The binder covers a stretch of β-strands on the virion associated protein, along with the loops at their edges. Nonpolar and small polar side chains make up much of this surface, next to a positively charged patch of arginines and a lysine. The binder is an antibody Fv, with a heavy chain (HC) and a light chain (LC).

Target sequence: MLGIFMKRPVDQLDYDIDFSRWLADGDTIASATAAVQPPESMVSAAEVITQPETVKVWLVDGVSGKTASIIVTATTAQRRVKQVEFQLRVRD

Starting design: VH: EVQLVQSGAEVKKPGESLKISCKGSGYNFTDNQIGWVRQMPGKGLEWMGDIDPEYSDAYYSEKFKVQVTISADKSISTAYLQWSSLKASDTAMYYCARRDIIGSLRFDYWGQGTLVTVSS VL: DIVMTQTPLSLSVTPGQPASISCRSSQSLVLWNGTIFLHWYLQKPGQSPQLLIYEASNRFEGVPDRFSGSGSGTDFTLKISRVEAEDVGVYYCMQSLEDPQTFGQGTKVEIK

Modelled complex:
Amino acid sequence: MLGIFMKRPVDQLDYDIDFSRWLADGDTIASATAAVQPPESMVSAAEVITQPETVKVWLVDGVSGKTASIIVTATTAQRRVKQVEFQLRVRD
Amino acid sequence: EVQLVQSGAEVKKPGESLKISCKGSGYNFTDNQIGWVRQMPGKGLEWMGDIDPEYSDAYYSEKFKVQVTISADKSISTAYLQWSSLKASDTAMYYCARRDIIGSLRFDYWGQGTLVTVSS
Amino acid sequence: DIVMTQTPLSLSVTPGQPASISCRSSQSLVLWNGTIFLHWYLQKPGQSPQLLIYEASNRFEGVPDRFSGSGSGTDFTLKISRVEAEDVGVYYCMQSLEDPQTFGQGTKVEIK
């Protein structure tokens, strides 16, 4: 689904973020972090995996009924920083 | 043009089963969730649950979770709401509605409603 | 559950006059990213509900500009600048921020 993604509390799901349109020629992603807001959602970013032009975030847990913002911050080899955000509704 | 067309009115007795339908057209059916909303006679609106027809993932309001089953058949662009054993208290108007796929989970288009009457 | 409280529950309006409906939620409807999960619906007599205003202030396609929405946090208002006969019906606010998604009790608007 577009907009807000759905997740059951027991699901462990990966989400890919494509930075290729934003990256400068010859630049690649060097590192990334993921933050979840608000903490009351109880959603956790279990793993953040970087590729040259994408970031994969594994999301686990969450309280049914709550909506979370997932904030992904990527830093490139050329020291550029970009932050993107998507939304997750936990439901059962 | 987006349309949701529901099955016709039903008159049932307590204990009978029922399955009502909501057929979507004018958009790619699997791009959106379909929600079900109950309106008891003379009352307001209550969200019952949603179906994601791409994966047949149903999500329920806790109030309705054991009372109804929500399903879909994406091959015919149709969502369903069903009862295994109707009660007189199930007498209501039932609407299906499409969830907007951008940003806030509002209902943008609604079916015409299906009146369900359950009486001895 | 998020409780949605509408005032007034009934409103009788002379044609051409303004109308204002309040909706109050038991908790903020604003997500961390600033999105407001408050929507307004109109149910005309004998019809299904229709979306009027989404995300507190955006008019849905085809909705006349005499309808406007405002508010943030927990307090929201729907205004009709000049009520017409076709505006008769029951107006509902709805929150979509948390499950169970909930509606206000409705505000019945009539022509006097």

All structures and binding effects here are computed, not measured. Residues are numbered sequentially along each chain, not by an antibody convention. Each mutant is made from, and compared with, the current lead, meaning the best design so far.

The first substitution is LC L31→F in CDR-L1, where leucine rests against target T67 and Q87. In its presence, predicted binding appears enhanced, and the mutant becomes the current lead. Phenylalanine keeps those neighbours and also reaches target P38, A68 and S69, probably because a broad ring covers more of these small residues. Farther off, HC W47 now meets target R91, and HC Y59 meets target M6.

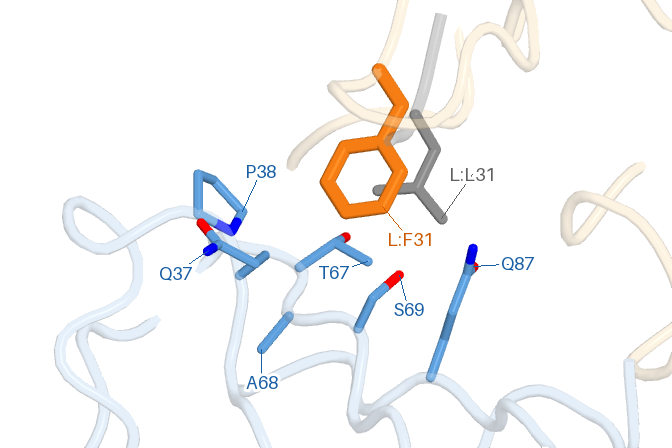
LC L31→F beside target Q37, P38, T67, A68, S69 and Q87, with the old side chain gray, the new one orange and target residues blue. The close-ups each come from a single predicted structure, whose polar contacts are dashed; the text goes by what most predictions agree on, which may be fewer bonds.

LC Q101→G removes a CDR-L3 glutamine that only grazes target R89 and R91. If it is introduced, binding is expected to weaken. Glycine has no lasting contact, HC W47 leaves target R91, and HC Y59 and Y60 let go of target D92. The glutamine may support its neighbours, or glycine may loosen the loop.

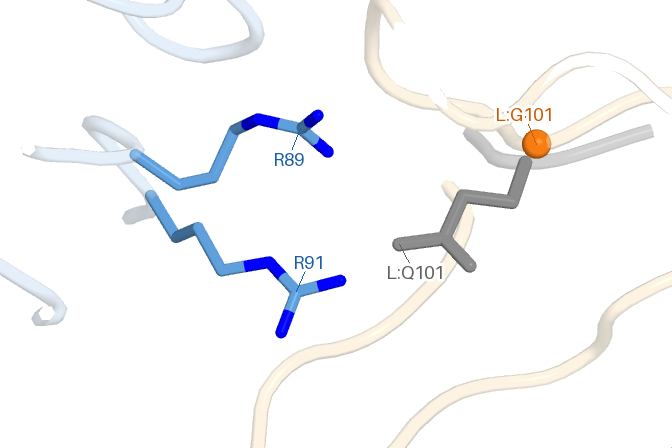
LC Q101→G with target R89 and R91.

In CDR-H2, HC Y59→A trims a tyrosine lying across target M6, R8, R91 and D92. For this mutant, the modelled interface binds worse. Alanine retains only R91, and the backbone hydrogen bond from HC Y60 to target D92 disappears, as do the HC Q33 and W47 contacts with R91. The ring seems to hold this corner together.

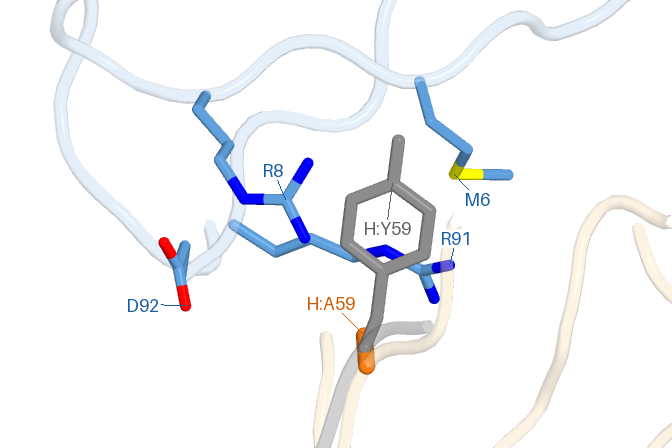
HC Y59→A with target M6, R8, R91 and D92.

HC L105→I reshapes a CDR-H3 leucine nestled against target I4, M6 and R89. With isoleucine present, computed binding appears diminished. It touches the same residues, although HC Q33 loses its hydrogen bond to target R91. Branching closer to the backbone may fit less comfortably, but the contacts offer no firm explanation.

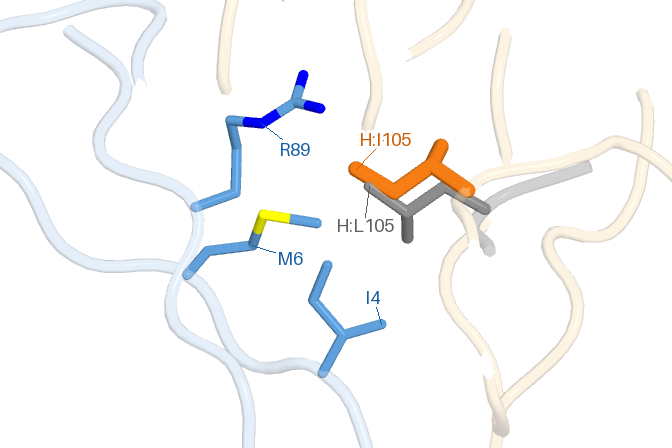
HC L105→I with target I4, M6 and R89.

LC Q101→Y puts a large ring where glutamine skims target R89 and R91. If this substitution is made, binding is predicted to weaken sharply. No reliable bound arrangement emerges, so there are no new contacts to interpret. Together with the glycine result, this suggests a space that suits a medium-sized side chain.

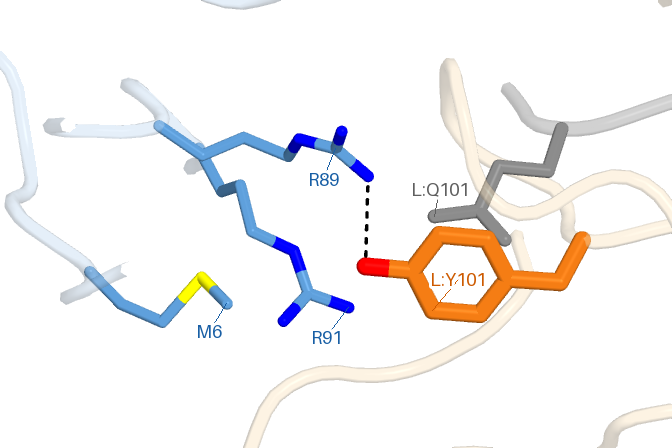
LC Q101→Y with target M6, R89 and R91.

HC I101→L alters a CDR-H3 residue whose backbone hydrogen-bonds to that of target I4. The resulting interface is predicted to bind better, and the substitution joins the current lead. The backbone bond persists, while HC L105 slips off target M6. These contacts do not explain the gain, though leucine may let the loop settle more easily.

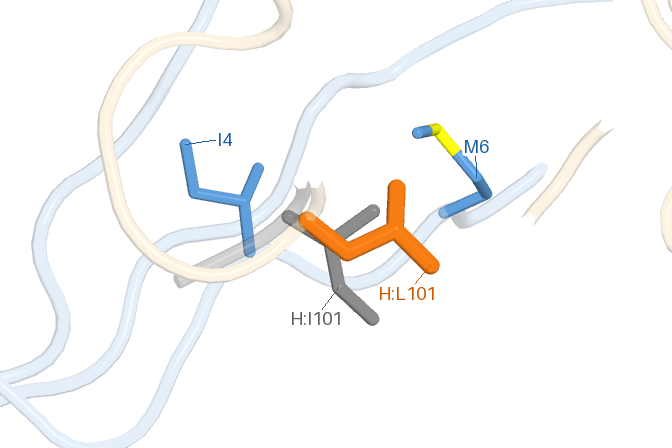
HC I101→L with target I4 and M6.

Back in CDR-L1, LC F37→W enlarges a ring that, in the current lead, just brushes target Q87. In its presence, modelled binding appears enhanced, so it is carried forward. Tryptophan sits against Q87, LC W32 gains a hydrogen bond to target S69, and HC L105 regains target M6. A snugger fit plausibly outweighs the lost hydrogen bond from LC N33 to target E85.

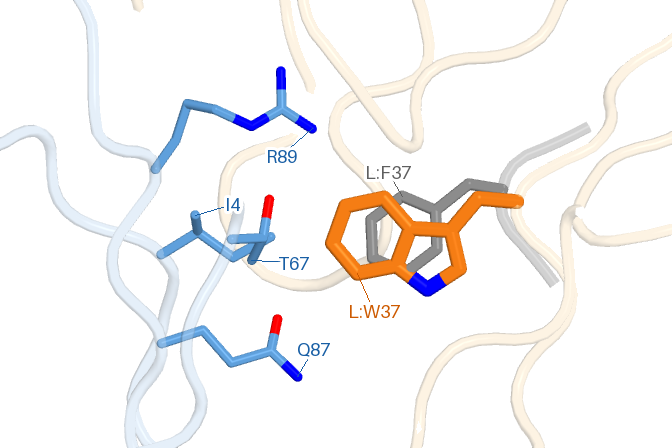
LC F37→W with target I4, T67, Q87 and R89.

LC F31→L restores the original leucine where phenylalanine spans target P38, T67, A68, S69 and Q87. If it is introduced, binding is expected to weaken. Leucine reaches only T67 and Q87, and LC W32 loses its hydrogen bond to S69. The ring's wider coverage apparently still matters in this updated background.

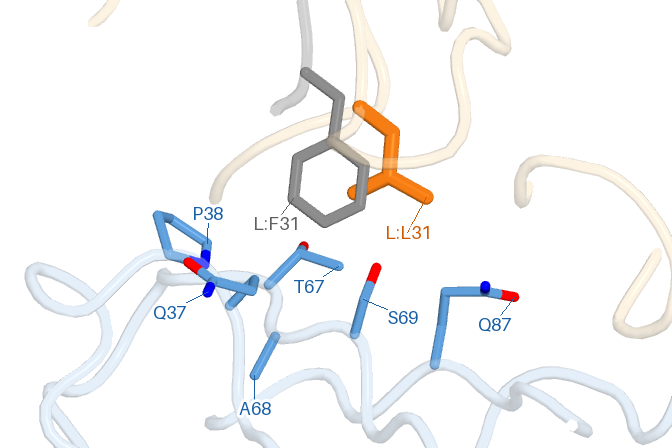
LC F31→L with target Q37, P38, T67, A68, S69 and Q87.

HC R99→T removes a positive charge in CDR-H3 that sits close to the equally positive target R91. For this mutant, the computed interface binds about the same, and the current lead stands. Threonine makes no persistent contact. Relieving repulsion sounds useful, but nearby acidic binder residues may already offset it.

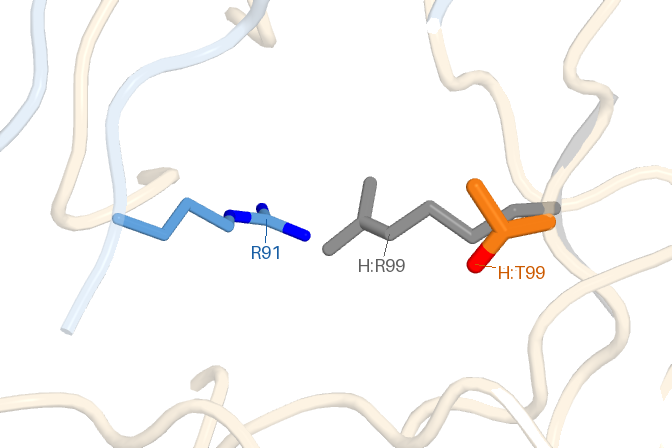
HC R99→T with target R91.

HC Y59→D places an acid where tyrosine covers target M6, R8, R91 and D92. With aspartate present, predicted binding appears greatly diminished. Only the R91 contact survives at this position, and HC Y60 again loses its backbone bond to D92. Like alanine, aspartate lacks the ring's surface, and it may also repel D92 despite the neighbouring arginines.

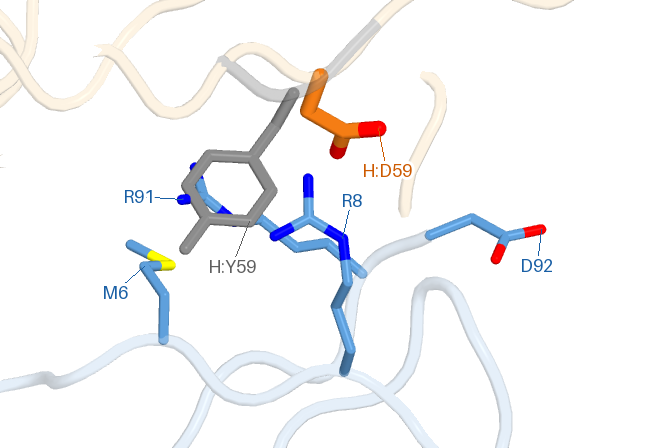
HC Y59→D with target M6, R8, R91 and D92.

HC L105→F brings a ring to the leucine site against target I4, M6 and R89. If it is introduced, binding is expected to stay about the same, so leucine remains. Phenylalanine keeps those partners and adds target R91, but HC Y59 loses target D92 and LC F31 loses target A68. The gains and losses may cancel.

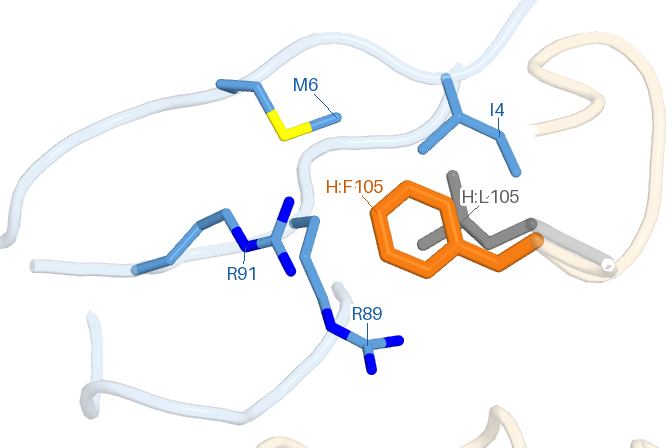
HC L105→F with target I4, M6, R89 and R91.

LC D99→T replaces a CDR-L3 aspartate that forms salt bridges with target R89 and R91 and lies against target G65, bonding to it backbone to backbone. For this mutant, the modelled interface binds worse. Threonine keeps only the backbone bond, and the binder shifts: HC D50 trades target R91 for R89, and HC D57 loses its salt bridge to target R8. The aspartate's charge likely helps fix the binder's position.

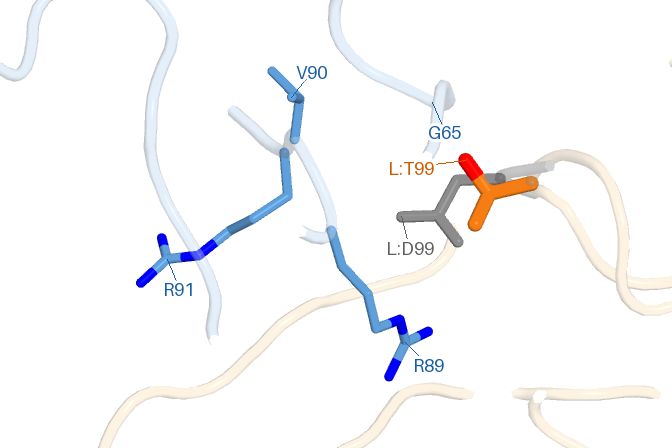
LC D99→T with target G65, R89, V90 and R91.

In CDR-H1, HC Q33→E adds a charge where glutamine touches target M6 and hydrogen-bonds to target R91. In its presence, predicted binding appears essentially unaffected, and glutamine stays. Glutamate keeps M6 and forms a salt bridge with R91, while HC L105 loses M6. Since R91 already pairs with HC D50 and LC D99, another acid may add little.

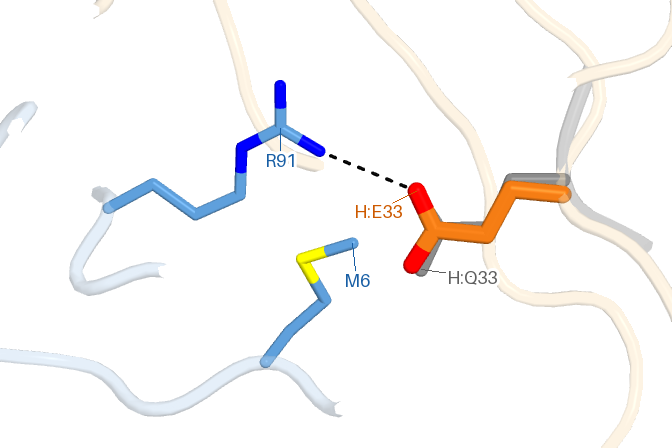
HC Q33→E with target M6 and R91.

LC W37→L swaps the tryptophan resting on target Q87 for a smaller nonpolar residue. If this change is made, computed binding stays about level, and the current lead is kept. Leucine has no stable target contact, and LC F31 withdraws from target A68 and S69. The contacts do not explain why these losses cost so little.

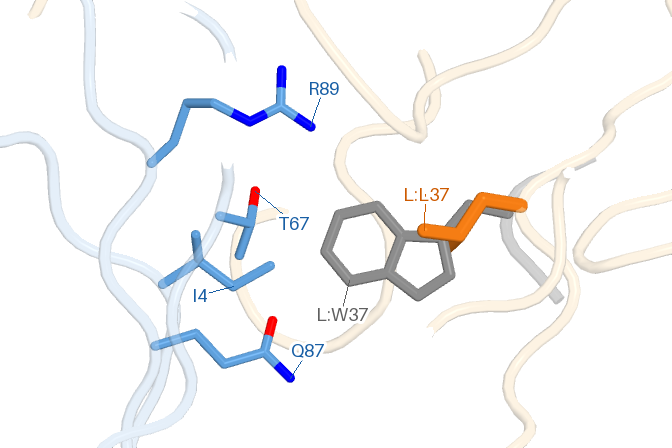
LC W37→L with target I4, T67, Q87 and R89.

LC W37→Q puts a polar amide in place of the same ring beside target Q87. This interface is predicted to bind worse. As with leucine, the direct contact goes and LC F31 loses target A68 and S69, but now the hydrogen bond from LC W32 to S69 also breaks. Nonpolar character here may help support CDR-L1.

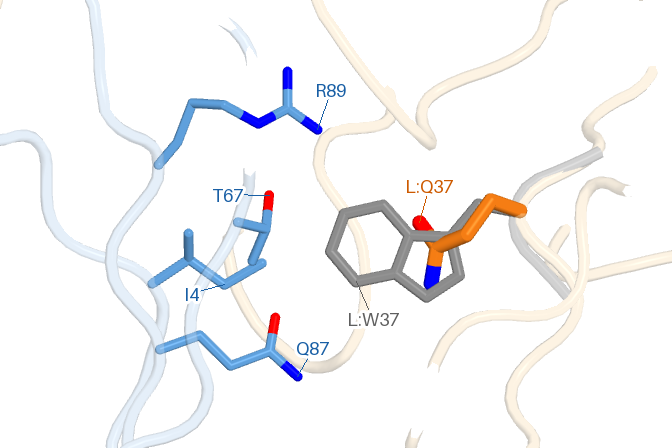
LC W37→Q with target I4, T67, Q87 and R89.

HC I102→H changes a CDR-H3 residue in glancing contact with target M1 and G3. With histidine present, modelled binding appears much the same, and it is not adopted. It skims those residues and target L2, suggesting a peripheral position where neither side chain contributes much.

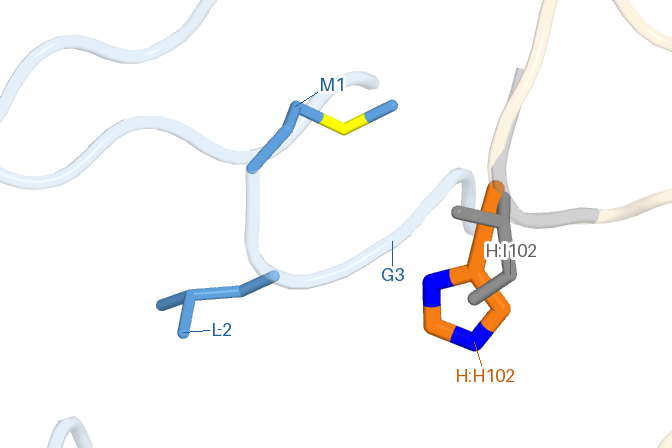
HC I102→H with target M1, L2 and G3.

HC D57→S removes the CDR-H2 acid that forms a salt bridge with target R8. If it is introduced, binding is expected to hold roughly steady, leaving the current lead in place. Serine only just reaches R8, and LC W32 loses its hydrogen bond to target S69. The salt bridge may earn little more than it costs to draw both charges away from water.

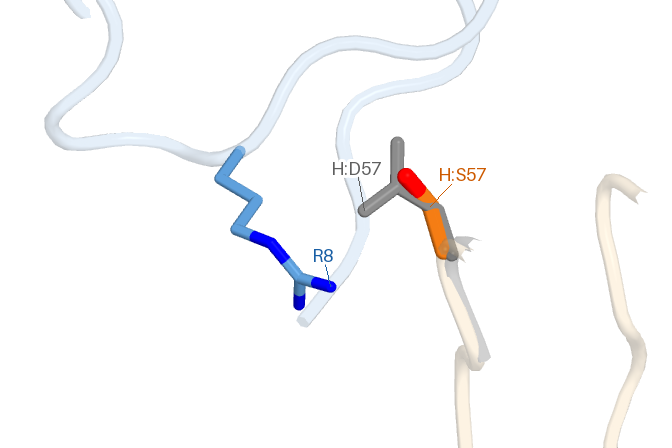
HC D57→S with target R8.

LC W37→Y exchanges the tryptophan against target Q87 for a ring tipped with a hydroxyl. For this mutant, the computed interface binds worse. Tyrosine hydrogen-bonds to Q87 and LC N33 regains target E85, but LC W32 loses its hold on target S69 and HC L105 leaves target M6. As with glutamine, a polar tip may unsettle the surrounding fit.

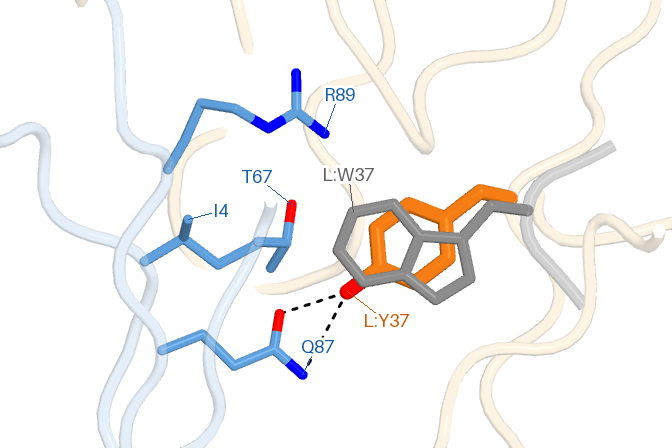
LC W37→Y with target I4, T67, Q87 and R89.

The best design overall carries LC L31→F/F37→W and HC I101→L. It is predicted to bind far better than the starting design, and its interface is modelled with confidence.

Final design: VH: EVQLVQSGAEVKKPGESLKISCKGSGYNFTDNQIGWVRQMPGKGLEWMGDIDPEYSDAYYSEKFKVQVTISADKSISTAYLQWSSLKASDTAMYYCARRDLIGSLRFDYWGQGTLVTVSS VL: DIVMTQTPLSLSVTPGQPASISCRSSQSLVFWNGTIWLHWYLQKPGQSPQLLIYEASNRFEGVPDRFSGSGSGTDFTLKISRVEAEDVGVYYCMQSLEDPQTFGQGTKVEIK

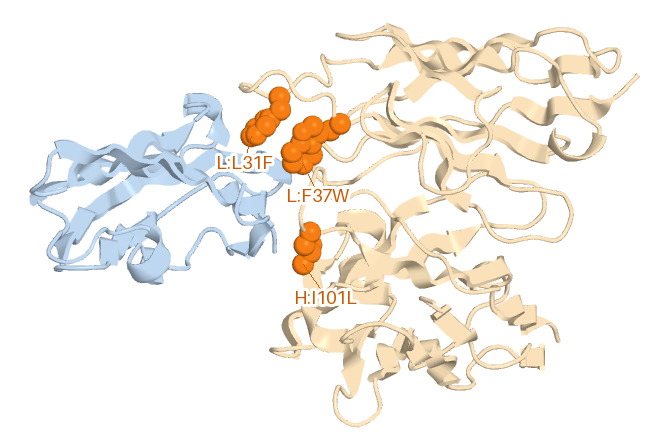
The final complex, with the target pale blue, the binder pale orange and side chains that differ from the start as orange spheres.

So what does this target want? The predictions favor broad aromatic side chains at LC 31, where phenylalanine covers target P38, T67 to S69 and Q87, and at HC 59, where tyrosine spans target M6, R8, R91 and D92. They also favor aspartate at LC 99, paired with target R89 and R91. In CDR-H3, leucine is preferred to isoleucine at both HC 101 and HC 105, and the latter tolerates phenylalanine. At LC 37, tryptophan improves on phenylalanine, with leucine about as good as tryptophan.

The predictions argue against shrinking the rings at LC 31 and HC 59, neutralizing LC D99, placing glutamine or tyrosine at LC 37, or replacing LC Q101 with something tiny or bulky. The charge changes tried at HC 33, 57 and 99 make little computed difference, as does histidine at HC 102. On this surface, the favored design keeps its central salt bridges and surrounds them with well-fitted aromatic and nonpolar side chains.